# Fitting a nanobody to a helical surface of a DUF1311 protein

The nanobody covered a mostly helical surface of a DUF1311 domain-containing protein from Szabonella alba, where nonpolar side chains lay beside glutamates and arginines. All structures and changes in binding described here came from computation, not experiment.

Target sequence, possibly a single domain: MQAEITLCLEEERARADARLNEVYAEAMTALRAMDAALSPEDRGAEMALRAAQRNWIIFRDTACEAEGYLMRGGSGETMVVVGCQARLTEARIADLEILTETR

Starting nanobody: QVQLQESGGGLVQPGGSLRLSCAASGSTISRYILGWYRQPPGKQREWVATITFFGNTFYADSVKGRFAISRDNAKNTVYLQMNDLKPEDTAVYYCNAPWAPLGSWGQGTQVTVSS

Structure prediction before any mutation:
Amino acid sequence: MQAEITLCLEEERARADARLNEVYAEAMTALRAMDAALSPEDRGAEMALRAAQRNWIIFRDTACEAEGYLMRGGSGETMVVVGCQARLTEARIADLEILTETR
Amino acid sequence: QVQLQESGGGLVQPGGSLRLSCAASGSTISRYILGWYRQPPGKQREWVATITFFGNTFYADSVKGRFAISRDNAKNTVYLQMNDLKPEDTAVYYCNAPWAPLGSWGQGTQVTVSS
């Protein structure tokens, strides 16, 4: 029962991760085009997004670890962590979609 | 903080149906895993049903095939459709998220199944 729900949440996280990777690739393509239209010394959009995404992954995992502590010592800790990761990943997808509509 | 308000309980005969509602305020329910719980007279609160972030549903064995959890994100509301009710379904019903940081349990809604 709790294990069944946790497995379902892991699949939900995996689907969100896959979609995030698709949207990130689209956003990176858009930002590379933006950089190409700038002089070399003014470029930085691709690098900024790459750094932002690396930092966001760390944030997601550590924030969700903190939420998991609400269930520390109980059977629901993994369910909380994985659910939190799926939730934050969906929110990140929405934020990155803004960048896919650059022109 | 999310506030959750249960409603829809009442007195019903065996075999009858009720639809419980859980209205949320203070945040959007689309971001949470939500569930229904019940406390039968003289017993501990027990899990009834869960709906996940993407809408997958899970049920306690005692209610499978009779109860259906759903949600309407536009109305910020979770529902429990209860069919083929039995005397052992008599309880106070509560909704909450499994992640207690959403606040305390509500007052619940009484369901009584009696001939």

Numbering runs sequentially along each chain rather than following an antibody scheme. Every replacement was made in the nanobody, and each mutant was compared with the parent sequence, meaning the best design so far.

## 1. I33F and F58K

I33 in CDR1 rested against target L9, while F58 in CDR2 covered target E4, I5 and C8. Replacing both was predicted to impair binding. No reliable pose emerged, but crowding at 33 or loss of the ring at 58 could have been responsible.

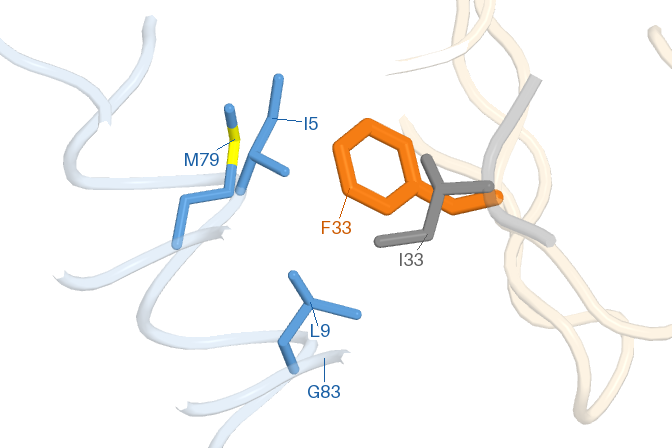
I33F near target I5, L9, M79 and G83, with the old side chain gray, the new one orange and target residues blue. These views use one predicted model apiece and draw its polar contacts as dashes; a bond that most other predictions lack is treated as absent in the text.

## 2. F54R

F54 in CDR2 lay against target E12, R15 and E90. Arginine here was predicted to impair binding, and the complex could not be modelled with confidence. Although the glutamates offered opposite charges, a flat ring may have fitted better, and R15 may have repelled the arginine.

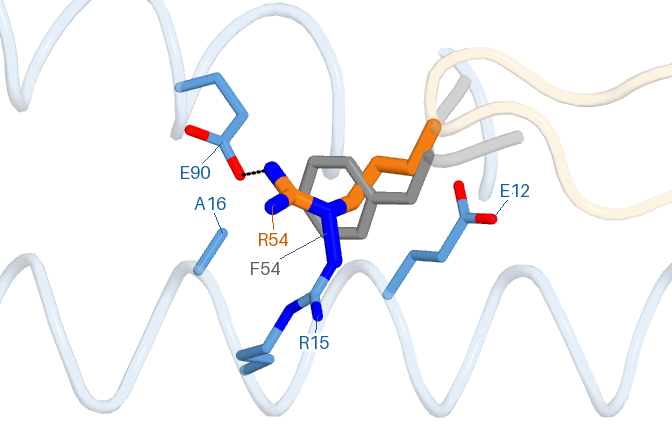
F54R beside target E12, R15, A16 and E90.

## 3. R31Y and W99F

R31 in CDR1 only grazed target R87, and W99 in CDR3 leaned on target V80. Together, the replacements were predicted to impair binding. With no dependable pose, this mutant alone could not show which was at fault.

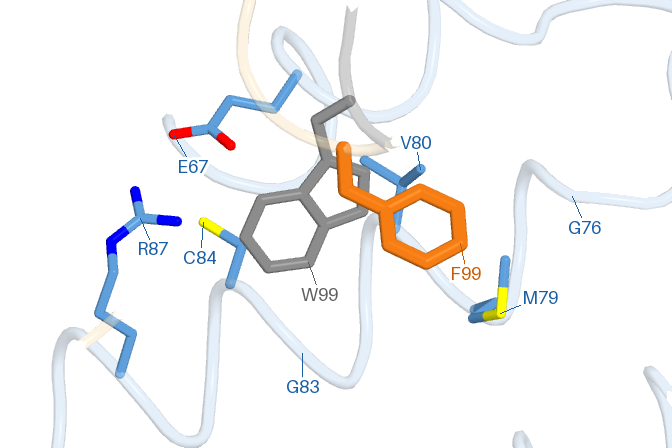
W99F, laid onto the earlier design's pose, near target E67, M79, V80 and R87.

## 4. R31L and P101K

This mutant changed R31, at the fringe of target R87, and CDR3's P101, which touched target L70. The prediction was impaired binding, with an uncertain placement. Lysine may have been a poor neighbour for L70, though its effect was not separated from the leucine's.

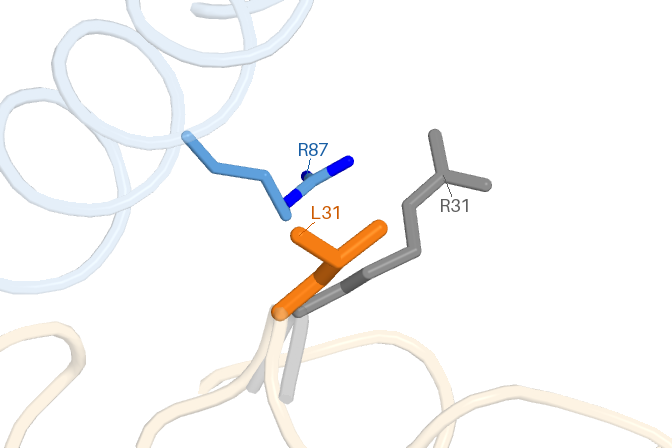
R31L next to target R87.

## 5. F58W and W99F

The ring over target E4, I5 and C8 grew, while the ring on target V80 shrank. This exchange was predicted to impair binding and yielded no convincing complex. Both positions stayed aromatic, so size or shape probably mattered at one or both.

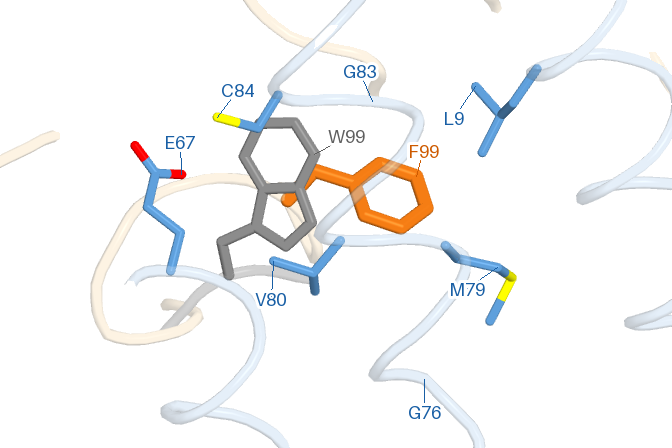
W99F among target L9, E67, M79, V80 and G83.

## 6. R31Y

Here the only replacement was at R31, with its faint contact to target R87. Predicted binding was essentially unchanged, and the parent sequence stayed. Y31 settled against R87 without evident benefit. This pointed to W99F as the likelier cause of the loss in mutant 3.

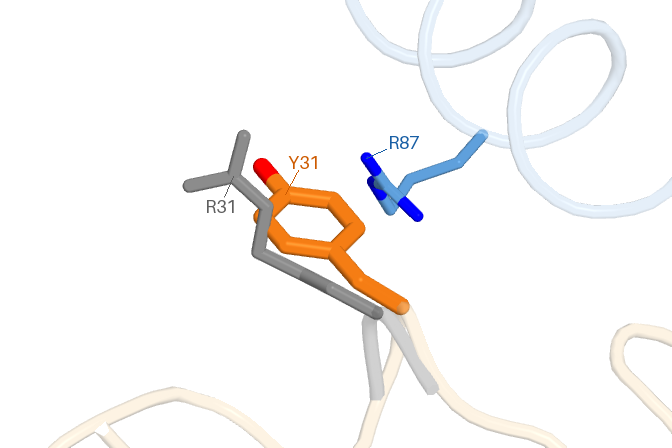
R31Y alongside target R87.

## 7. T52N

T52 in CDR2 touched target L9 and hydrogen-bonded to target E12. Asparagine was predicted to impair binding, leaving the pose unresolved. It can also donate hydrogen bonds, but threonine's compact pairing of methyl and hydroxyl may have served both neighbours better.

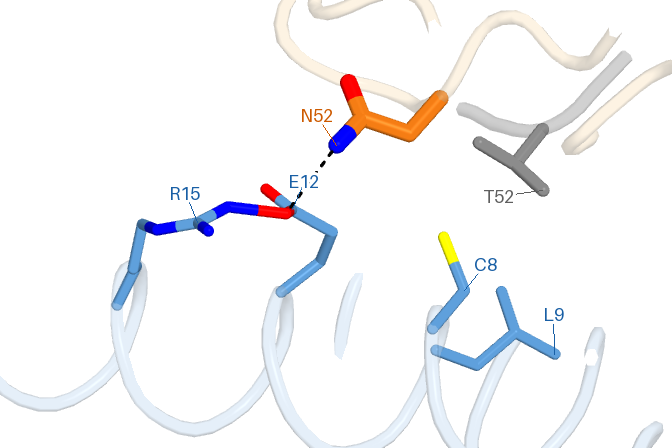
T52N amid target C8, L9, E12 and R15.

## 8. F53S

F53 in CDR2 rested on target R87. Shrinking it to serine was predicted to impair binding. No trustworthy structure resulted, but serine plausibly offered too little nonpolar surface to cover the arginine's long side chain.

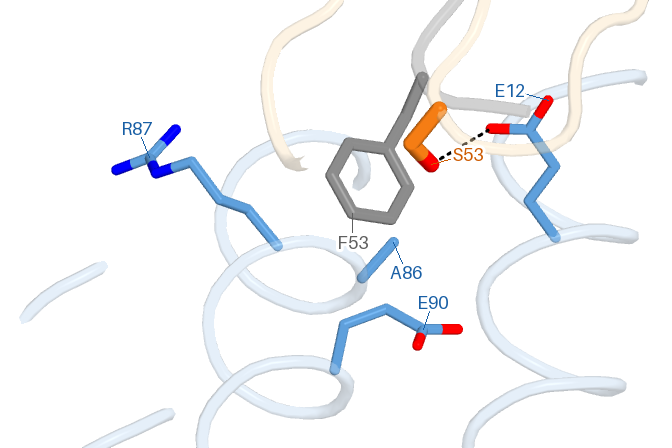
F53S facing target E12, A86, R87 and E90.

## 9. T52V and F58I

T52 contacted target L9 and E12, and F58 spanned target E4, I5 and C8. Making both aliphatic was predicted to impair binding, and the nanobody found no clear position. Valine lacked the hydroxyl for E12 and isoleucine lacked a broad ring, so either could have contributed.

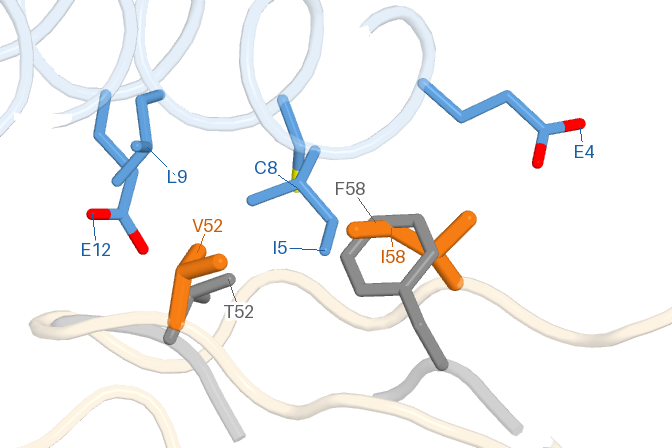
T52V and F58I along target E4, I5, C8, L9 and E12.

## 10. T52P and F58Y

Proline replaced the threonine bonded to target E12, and the ring over target E4, I5 and C8 gained a hydroxyl. The pair was predicted to impair binding, without a credible pose. Proline could not donate that hydrogen bond and may have distorted the loop, leaving tyrosine's own effect unknown.

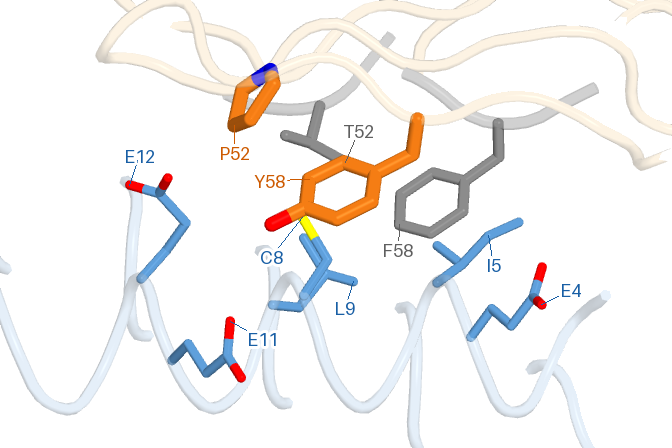
T52P and F58Y near target E4, I5, C8, L9 and E12.

## 11. F53L and F54Y

F53 lay on target R87, and F54 on target E12, R15 and E90. These replacements were predicted to improve binding greatly, and the mutant became the parent sequence.

L53 packed against A86 and E90. Y54 kept the old ring's partners and added a hydrogen bond to E90, and both residues formed backbone hydrogen bonds to E12. In CDR1, R31 now reached target E90 and A91, and Y32 met R87. Tyrosine's hydroxyl probably suited the carboxylate while leucine let the loop settle, but neither replacement was tested alone.

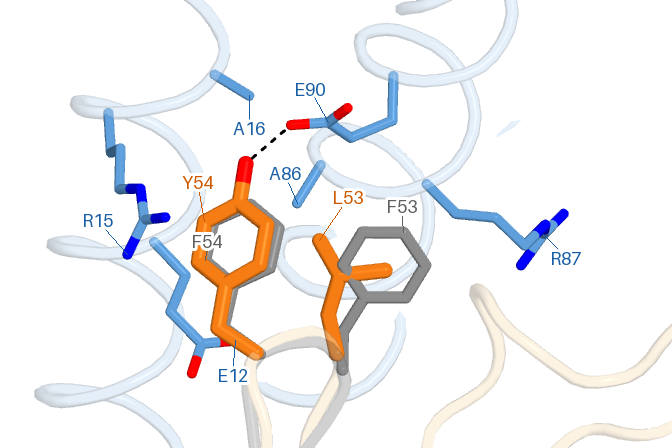
F53L and F54Y with target E12, R15, A16, A86, R87 and E90.

## 12. Y54L and N56R

Y54 packed against target E12, R15 and E90, with hydrogen bonds to both glutamates. N56 in CDR2 touched target C8 and also bonded to E12. Changing both was predicted to impair binding severely. No firm pose remained, perhaps because losing the phenol ring and lengthening residue 56 disrupted this polar network.

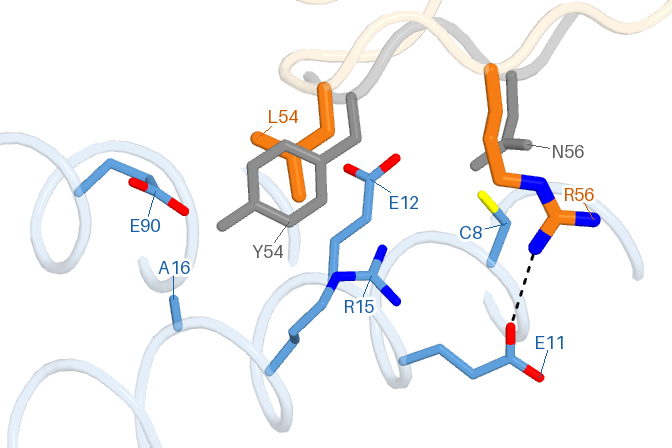
Y54L and N56R around target C8, E12, R15 and E90.

## 13. R31Y

In the current parent sequence, R31 touched target R87, E90 and A91. Tyrosine was predicted to improve binding and was carried forward. Y31 contacted R87 and E90 but not A91, so added contacts did not explain the gain. Unlike in mutant 6, the altered CDR2 may have brought position 31 close enough for a neutral ring beside R87 to help.

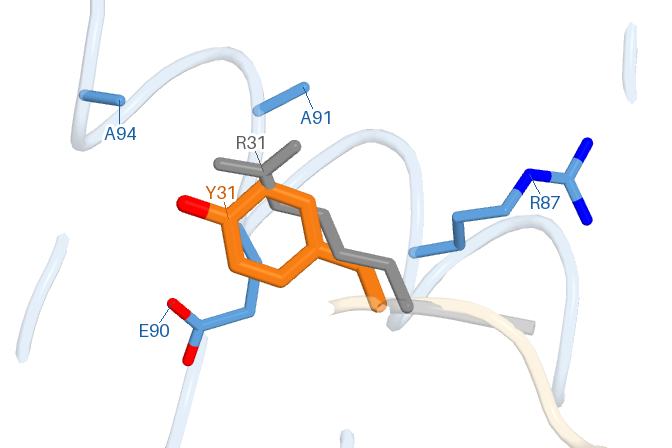
R31Y close to target R87, E90, A91 and A94.

## 14. Y32D and L53K

Y32 leaned on target R87, and L53 now lay against target A86 and R87. Introducing charges at both was predicted to impair binding sharply, and the modelled arrangement was unreliable. Aspartate might have paired with R87, but it removed a ring, while lysine put like charges close together.

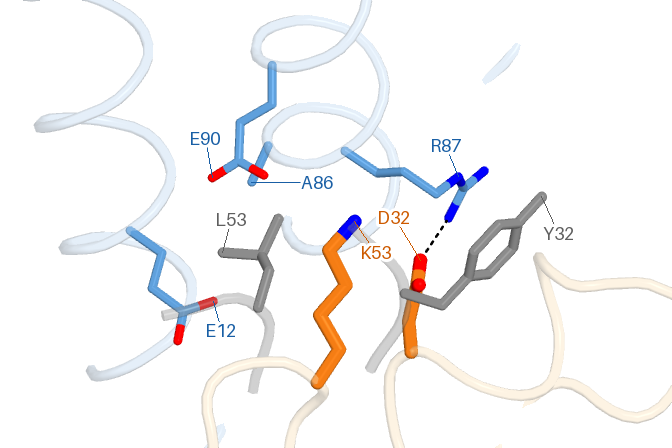
Y32D and L53K near target E12, A86, R87 and E90.

## 15. L53P and Y54R

L53 covered target A86 and R87, while Y54 lay across target E12, R15 and E90, hydrogen-bonding to the last. The prediction was greatly impaired binding, with no settled pose. Arginine at 54 had already fared poorly alone, and proline may also have strained the loop.

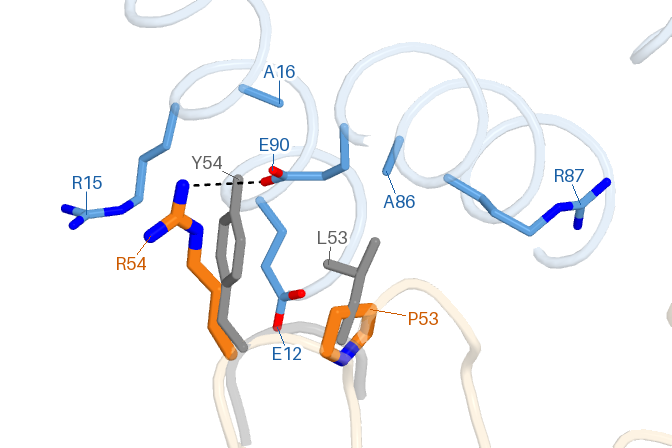
L53P and Y54R opposite target E12, R15, A86, R87 and E90.

## 16. Y32W and P101V

Y32 contacted target R87, whereas P101 no longer had a consistent target partner. The two replacements were predicted to improve binding and were kept. W32 stayed on R87, and V101 reached target E67 and L70. A broader ring against the arginine, renewed CDR3 packing, or both could have accounted for the gain.

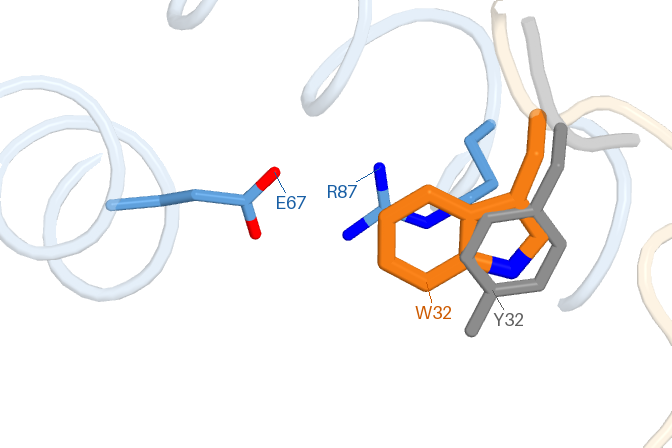
Y32W with target E67 and R87.

## The resulting design

Mutant 16 was the best overall, carrying R31Y, Y32W, F53L, F54Y and P101V. Its interface was modelled with confidence, and its predicted binding was far better than the starting nanobody's.

Its sequence: QVQLQESGGGLVQPGGSLRLSCAASGSTISYWILGWYRQPPGKQREWVATITLYGNTFYADSVKGRFAISRDNAKNTVYLQMNDLKPEDTAVYYCNAPWAVLGSWGQGTQVTVSS

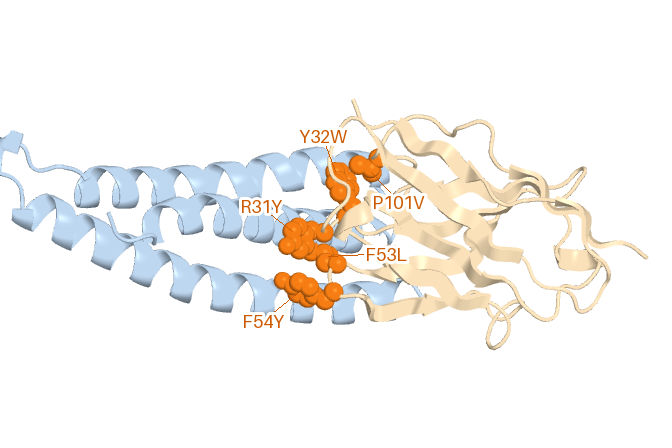
The whole final complex, with the target pale blue, the nanobody pale orange and side chains that differ from the start as orange spheres.

## What this target wants from a binder

The predictions favored a CDR2 fitted around target E12, with hydrogen bonds from nanobody T52, N56 and the backbone of L53, and a tyrosine at 54 bonding to target E90. Around target R87, they favored aromatics at 31 and 32 and a nonpolar side chain at 53.

Nonpolar contacts completed the interface: nanobody I33 on target L9 and G83, W47 on M1, T50 on I5, and F58 across M1, E4, I5 and C8. In CDR3, P98 met target M79, W99 met M71, and V101 met E67 and L70.

The predictions argued against arginine at 54, serine at 53 and asparagine at 52. Prolines in CDR2, other new charges, and replacements of F58 or W99 also fared poorly, though only in pairs. Even on this charged surface, the computed preference was for neutral side chains that packed closely and supplied well-placed hydrogen bonds.